The target is ABC-three component system middle component 6 from Leptospira meyeri.

Target sequence: MIMPSKVIKPKDSLVNIGHSIIQILITESRSIDELLEILQNGSLSIDLEKLYLTLNFLFQIDLIEIEDETQKIILKQPQI

Starting antibody Fv, numbered sequentially along each chain: VH: EVQLVESGGGLVQPGGSLRLSCAASGFTFSSNYMSWVRQAPGKGLEWVSVIYNSGSTYYADSVKGRFTISRHNSKNTLYLQMNSLRAEDTAVYYCARSSYPMGVWGQGTTVTVSS VL: DIVMTQSPSFLSASVGDRVTITCRASQGEGEGLVAWYQQKPGKAPKLLIYAGDFLASGVPSRFSGSGSGTEFTLTISSLQPEDFATYYCQQTSLGLPATFGQGTKLEIK

In silico complex, binder last:
């Protein structure tokens, strides 16, 4: 049971998946399909639902955004 | 280049009001969350308020009901309306891009609340 | 709200030293997404580390972050003259505003 809420168990899946997503996005923006593929090559337990939950968490804390034209996920760089 | 510039600080009596402004340039202002963070003399950083690109707002308990964060996207400007000011509101006020991490900061504007 | 407590509040060290600053969250709800900031007198804070261990652009590799659960560390592997400053941690949780630690002032011994 994974619930993105203020009362979050130290899970584990959101934190670990989120960290992996950041590692991927540092090098290049990715579509959701590309992210899923890369993550699944490194973990058999990730599915689209868990990816969406993690992306929503990263979006809510203002760490990522979506580029409108490409629909790619972009890591919001702190400073260029 | 990305830049944030605060203005509107000054000396004000307890119970008074001030409006701070933060002019943004070098990025798409309307797409970003924006925050105010303050620092009292000799003290640490204290988050004050955030406004999302959706317009949703959140405040620290210490300022709730007295301060109002707002934005004018076509002017690339963030605002903080401060009412019912108290001595403990004396601080340098920074605007920052995002709520986490805060990678772009202004230089700060000083608010002094003293009788 | 999550309270972030830094230790030590004050640290005296020499150029070339390895230093470690600790930040402890009151609850294990930070999701490991701690950021670290450096601030010099009269200047705005500067982001060093985000999401636990990722270096912000342009930050020297002598800075590193680590930790999980409720305890997080910032390490400077070989202290340089420009590293004498005050350091703050920041943690955020799902959809909530971030909170800062009280700061650690790092001074020359």
């Amino acid at each position: 049971m994974i619930m993105p809420s203020k009362v979050i168990k130290p899970k584990d899946s959101l934190v670990n998946i989120g960290h992996s997503i950041i590692q991927i996005l540092i090098t290049e923006s990715r579509s959701i399909d590309e992210l899923l593929e890369i993550l699944q090559n490194g973990s058999l337990s990730i599915d689209l639902e868990k990816l969406y939950l993690t992306l929503n968490f990263l979006f809510q804390i203002d760490l990522i955004e979506i580029e409108d034209e490409t629909q790619k996920i972009i890591l919001k760089q702190p400073q260029i | 280049e990305v830049q944030l510039v605060e203005s509107g600080g000054g000396l004000v009596q307890p119970g008074g009001s001030l409006r701070l402004s933060c002019a943004a340039s070098g990025f798409t202002f309307s797409s970003n969350y924006m925050s105010w963070v303050r620092q009292a003399p000799g003290k640490g950083l204290e988050w004050v308020s955030v406004i999302y690109n959706s317009g949703s707002t959140y405040y620290a308990d210490s300022v709730k009901g007295r301060f109002t964060i707002s934005r004018h996207n076509s002017k690339n400007t963030l605002y903080l309306q401060m009412n019912s000011l108290r001595a403990e509101d004396t601080a340098v006020y920074y605007c920052a891009r995002s709520s986490y991490p805060m990678g772009v900061w202004g230089q700060g504007t000083t608010v002094t609340v003293s009788s | 709200d999550i309270v972030m407590t830094q230790s030590p509040s004050f640290l005296s060290a020499s150029v070339g030293d390895r230093v470690t600053i600790t930040c402890r969250a009151s609850q294990g709800e930070g999701e490991g997404l701690v950021a670290w900031y450096q601030q010099k007198p009269g200047k705005a804070p500067k982001l060093l580390i985000y999401a636990g261990d990722f270096l912000a652009s342009g930050v020297p590799s002598r800075f590193s972050g680590s930790g999980s659960g409720t305890e997080f560390t910032l390490t400077i592997s070989s202290l340089q003259p420009e590293d004498f400053a005050t350091y703050y941690c920041q943690q955020t949780s799902l959809g909530l505003p971030a909170t800062f630690g009280q700061g650690t002032k790092l001074e020359i011994k």

All structures and effects here are computed rather than measured, and real binding may differ.

The first variant combines VL G32S and L33F in CDR-L1. Gly32 has no stable target contact, while Leu33 rests against target Phe57. If we introduce both, we see looser predicted binding. No reliable pose emerges, so neither replacement can be singled out.

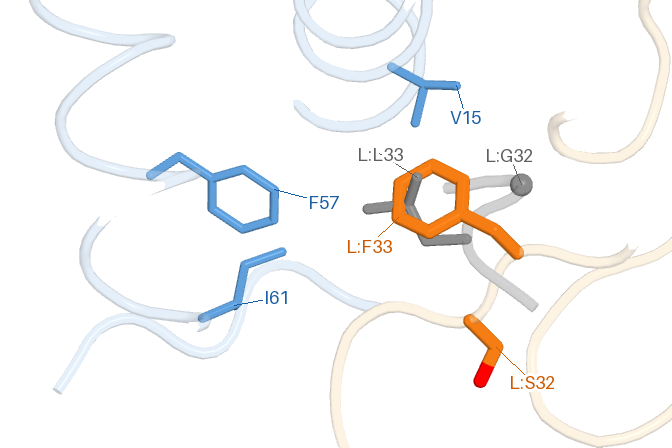
VL G32S and L33F near target Val15, Phe57 and Ile61, with old side chains gray, new ones orange and target residues blue. Each close-up shows one of several predicted models, with close polar atoms joined by dashes; the discussion ignores those that don't recur across predictions.

Next come VH Y33H and R97S. Tyr33 lies against target Asp62, and Arg97 grazes target Gln77 and Pro78. The prediction is probably a worse binder. Its placement is uncertain, though either replacement could disturb the loops facing these residues.

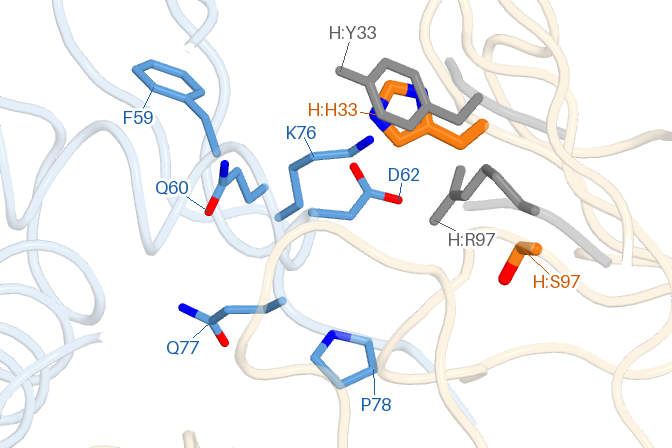
VH Y33H and R97S near target Asp62, Gln77 and Pro78.

VL A51H enlarges a CDR-L2 residue that just reaches target His19 and Ile22. The modelled effect is a looser hold. No dependable contacts emerge, but an imidazole ring may be too bulky so close to the target helix.

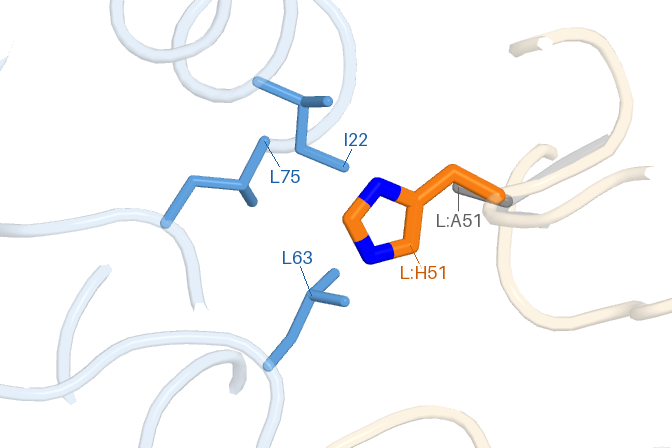
VL A51H, overlaid on the earlier pose, near target Ile22, Leu63 and Leu75.

VL L33V and Y50P alter the leucine on target Phe57 and a framework tyrosine on target Pro78. Given this pair, the model expects diminished binding and leaves the pose unsettled. Valine has less reach, and proline could distort the backbone leading into CDR-L2.

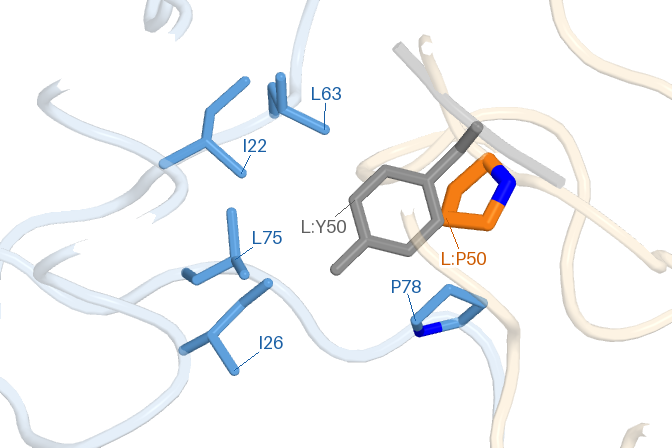
VL Y50P, overlaid on the earlier pose, near target Leu63 and Pro78.

VH N32D puts a charge on the residue that hydrogen-bonds to target Lys76, while VL Y50F removes the hydroxyl from the ring on target Pro78. Together they are predicted to make a less potent binder. Aspartate beside lysine looks reasonable, and without a trustworthy pose the loss is unexplained.

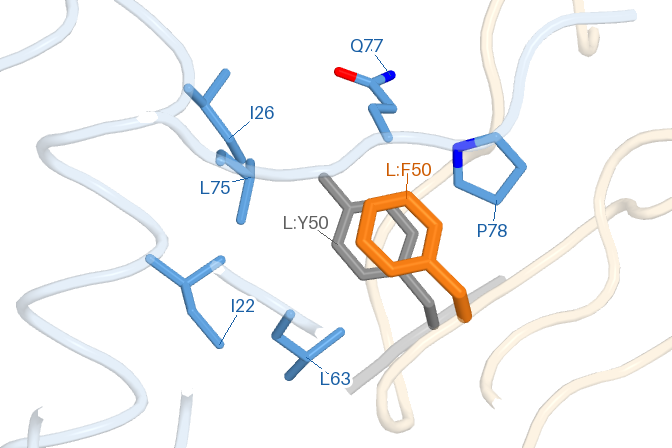
VL Y50F near target Leu63, Leu75 and Pro78.

Another variant pairs VH Y52T with VL L33F. The tyrosine skims target Gln60, and the leucine sits on target Phe57. Versus the starting design, it binds better in the model and becomes the best design so far.

VH Thr52 makes no lasting contact, but VL Phe33 nestles among target Val15, Gly18, Ile22, Phe57, Leu58, Ile61 and Leu63. VL Asp53 also gains packing against target His19. The ring plausibly fills a hydrophobic pocket that leucine only borders. However, L33F fared worse alongside G32S, so context matters and Y52T may contribute.

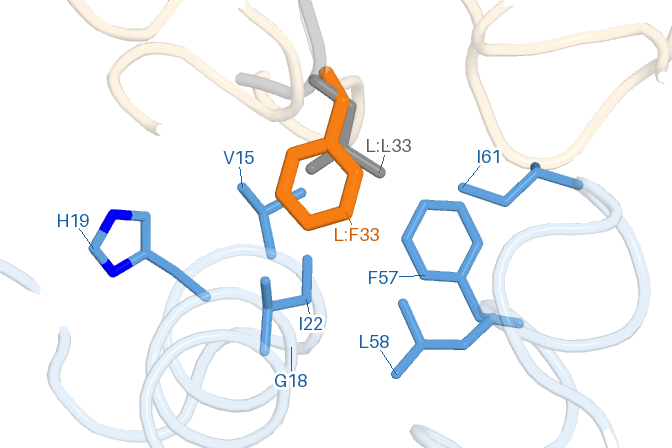
VL L33F among target Val15, Ile22, Phe57 and Ile61.

With both replacements carried forward, VL E31N changes a glutamate brushing target Leu14, Val15 and Phe57, and VL F33L returns the pocket residue to leucine. If we introduce these, predicted binding loosens. The pose is unclear; an underfilled pocket would make sense, although E31N could also matter.

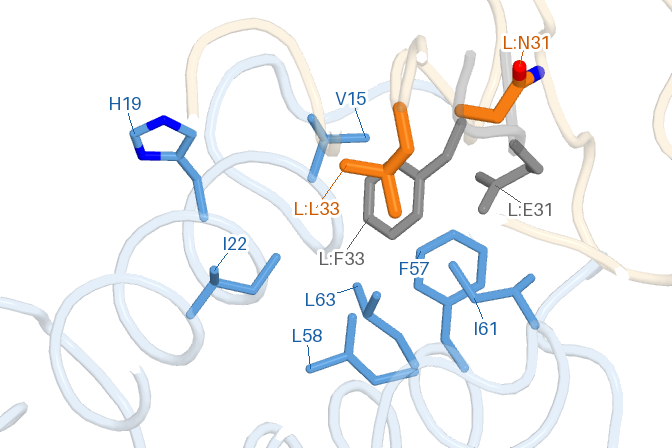
VL E31N and F33L near target Val15, Ile22 and Phe57.

VH S31W replaces a CDR-H1 serine whose backbone hydrogen-bonds to target Lys76. The model marks this as probably a far worse binder and cannot place it reliably. Tryptophan has the same backbone groups, but its bulk may push the loop out of bonding position.

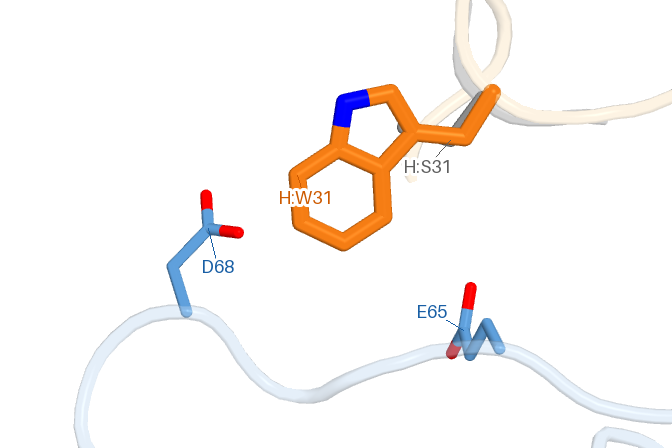
VH S31W, overlaid on the earlier pose, near target Glu65 and Asp68.

VL G32Y and F33Q change a glycine lightly touching target Val15 and the phenylalanine in the pocket. The computed effect is a much looser hold, with no clear pose. Polar glutamine probably suits the hydrophobic pocket poorly, and tyrosine may crowd the loop.

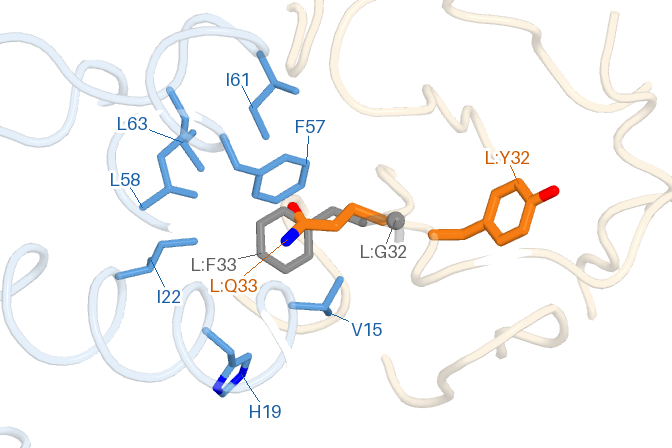
VL G32Y and F33Q, overlaid on the earlier pose, near target Val15, Ile22 and Phe57.

VL F33Y adds a hydroxyl to the pocket ring, while VL F54L removes the ring lying across target His19, Ile22, Gln23 and Ile26. Given both, the model expects greatly diminished binding. The geometry is unresolved, but burying a hydroxyl and covering less of the helix could each be costly.

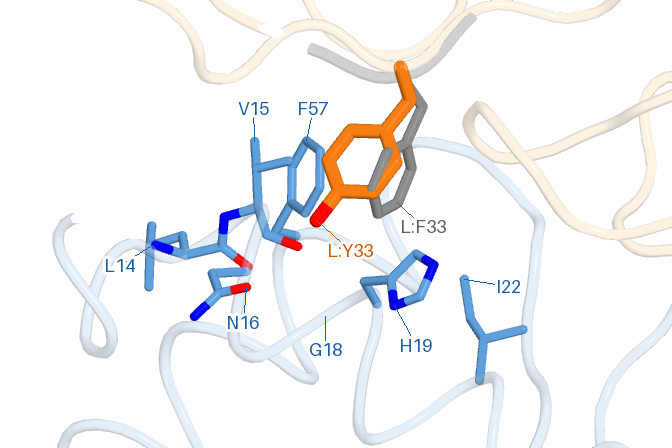
VL F33Y, overlaid on the earlier pose, near target Val15, Gly18 and Phe57.

VH G103T alters a glycine at the edge of target Gln79, and VL F33M swaps the pocket ring for a flexible chain. They are predicted to render the binder far less potent. No convincing complex results; methionine may fill the pocket less snugly, or threonine may strain CDR-H3.

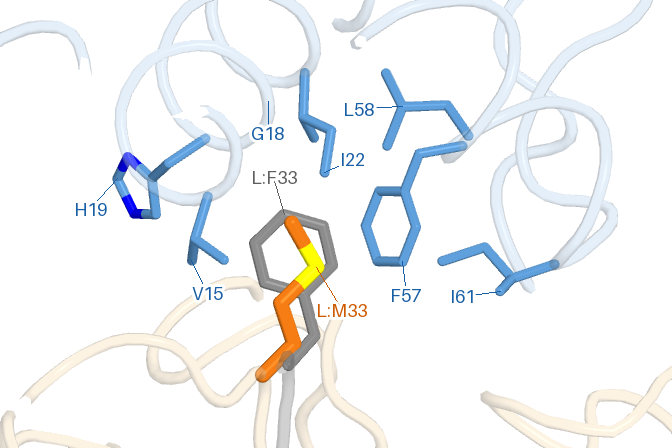
VL F33M near target Val15, Ile22, Phe57 and Leu58.

VH S31V and VL F54W enlarge the serine whose backbone bonds to target Lys76 and the ring spanning target His19 to Ile26. Versus the best design so far, modelled binding is far worse. With no credible pose, crowding at either site is only a guess.

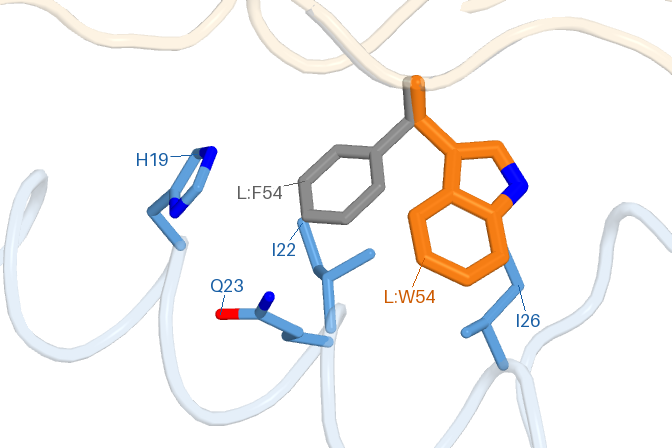
VL F54W, overlaid on the earlier pose, near target His19, Ile22, Gln23 and Ile26.

Now take VH Y33G with VL S57I. The tyrosine meets target Asp62 through both packing and a backbone hydrogen bond, while the serine hardly reaches target Gln79 and Ile80. If we introduce the pair, we see tighter predicted binding, and both are kept.

VH Gly33 retains the backbone bond. VL Ile57 lies against target Gln77 and Gln79 and forms backbone-to-backbone hydrogen bonds with target Pro78 and Ile80. Elsewhere, VH Asn53 gains a hydrogen bond to target Asp62, VL Tyr50 meets target Leu63, and VL Ala56 meets target Pro78. Isoleucine may steady the target's tail while glycine makes room around Asp62, but their shares cannot be separated.

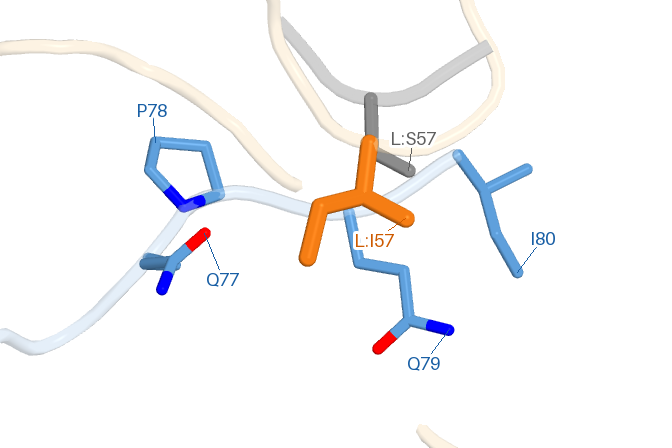
VL S57I beside target Gln77, Pro78, Gln79 and Ile80.

VH S98Q lengthens a residue resting on target Asp62, and VL I57S removes the isoleucine along the tail. The prediction is probably a much worse binder, of uncertain placement. Glutamine may overcrowd the aspartate, serine may release the tail, or both.

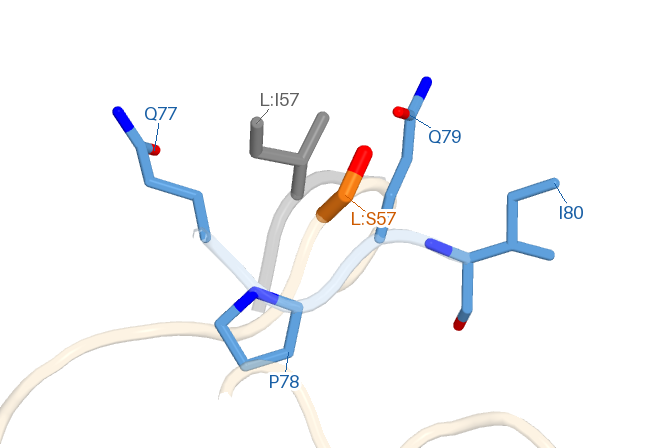
VL I57S, overlaid on the earlier pose, beside target Gln77 through Ile80.

VH N53R replaces a CDR-H2 asparagine that leans on target Phe59 and hydrogen-bonds to its backbone and to target Asp62. The predicted hold is about the same, so asparagine stays. Arginine keeps the Phe59 contacts, bonds to the backbone of target Ile64 and forms a salt bridge with Asp62. It also approaches target Lys76, whose like charge may cancel the gain.

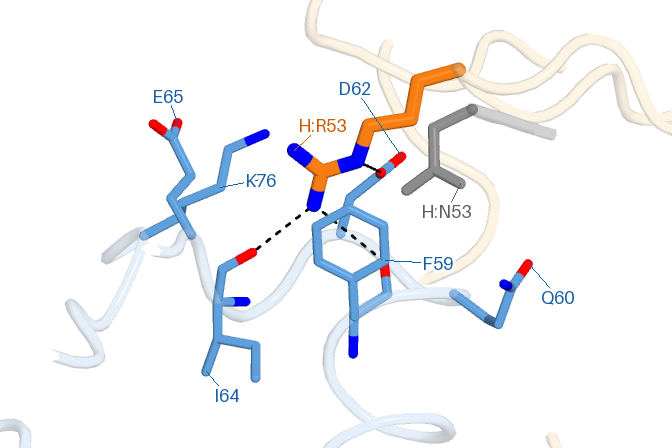
VH N53R near target Phe59, Asp62, Ile64 and Lys76.

VH Y100G removes a CDR-H3 ring that sits against target Ile61. Given this replacement, the model expects improved binding, and it is carried forward. Glycine scarcely reaches Ile61, but neighboring VH Ser99 gains hydrogen bonds to the backbone of target Gln60 and, through its own backbone and side chain, to target Asp62. Glycine probably lets the loop settle into polar contacts worth more than the lost packing.

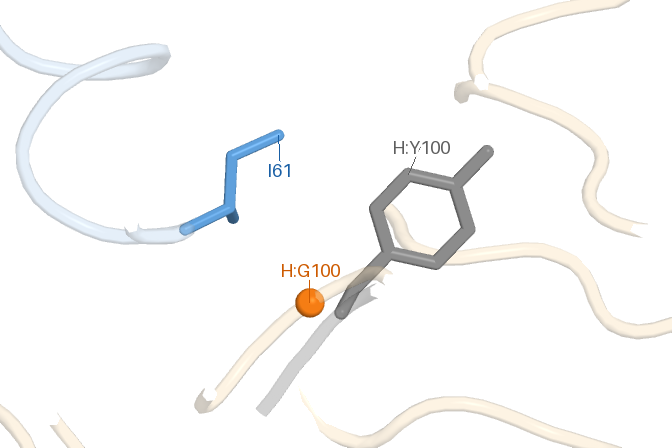
VH Y100G beside target Ile61.

VH G33E adds an acidic side chain where glycine's backbone bonds to target Asp62. This is predicted to make the binder far less potent than the best design so far. No reliable pose shows why, but repulsion from Asp62 is plausible, since the larger, neutral tyrosine was accommodated earlier.

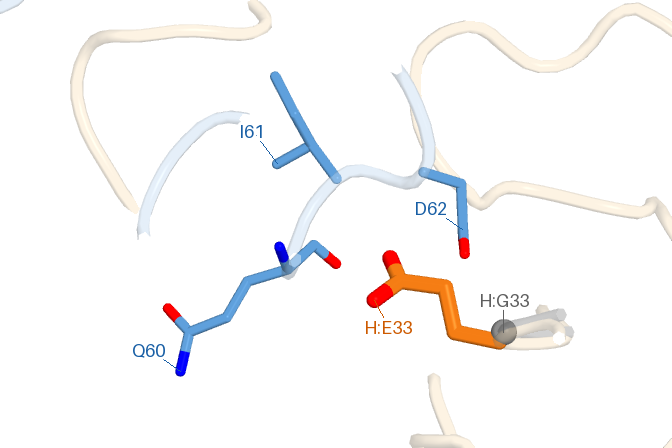
VH G33E, overlaid on the earlier pose, near target Gln60, Ile61 and Asp62.

The best design overall carries VH Y33G, Y52T and Y100G with VL L33F and S57I. It is predicted to bind far better than the start, with moderate confidence in the modelled interface.

Final sequence: VH: EVQLVESGGGLVQPGGSLRLSCAASGFTFSSNGMSWVRQAPGKGLEWVSVITNSGSTYYADSVKGRFTISRHNSKNTLYLQMNSLRAEDTAVYYCARSSGPMGVWGQGTTVTVSS VL: DIVMTQSPSFLSASVGDRVTITCRASQGEGEGFVAWYQQKPGKAPKLLIYAGDFLAIGVPSRFSGSGSGTEFTLTISSLQPEDFATYYCQQTSLGLPATFGQGTKLEIK

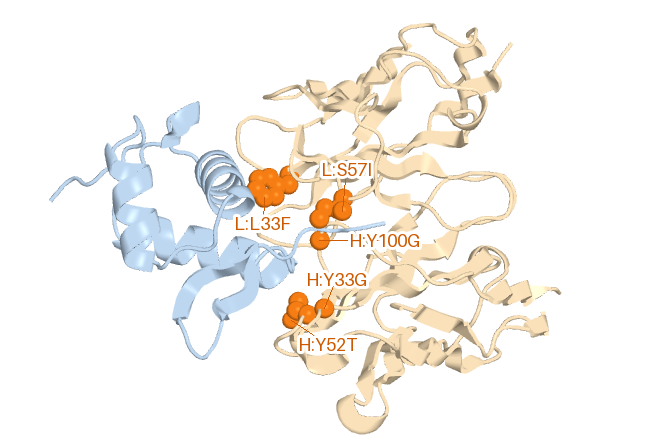
The final complex, with the target pale blue, the binder pale orange and side chains that differ from the start as orange spheres.

On the target's hydrophobic face, the predictions favor phenylalanine at VL 33 for the pocket around target Ile22 and Phe57, flanked by VL Phe54 and Leu94, with VL Asp53 bonding to target His19. Along the target's tail, they favor hydrophobic packing from VL Leu47, Tyr50, Ala56, Ile57 and Val59, plus backbone pairing at Ile57. Around target Asp62 and Lys76, they favor compact, neutral hydrogen-bonding residues (VH Ser31, Asn32, Asn53 and Ser99), with glycine at VH 33 and 100.

The clearest things to avoid, each predicted to hurt on its own, are tryptophan at VH 31, glutamate at VH 33 and histidine at VL 51. The predictions also disfavor nonaromatic or more polar residues at VL 33, resizing VL Phe54 and replacing VL Tyr50, although that evidence comes only from paired replacements.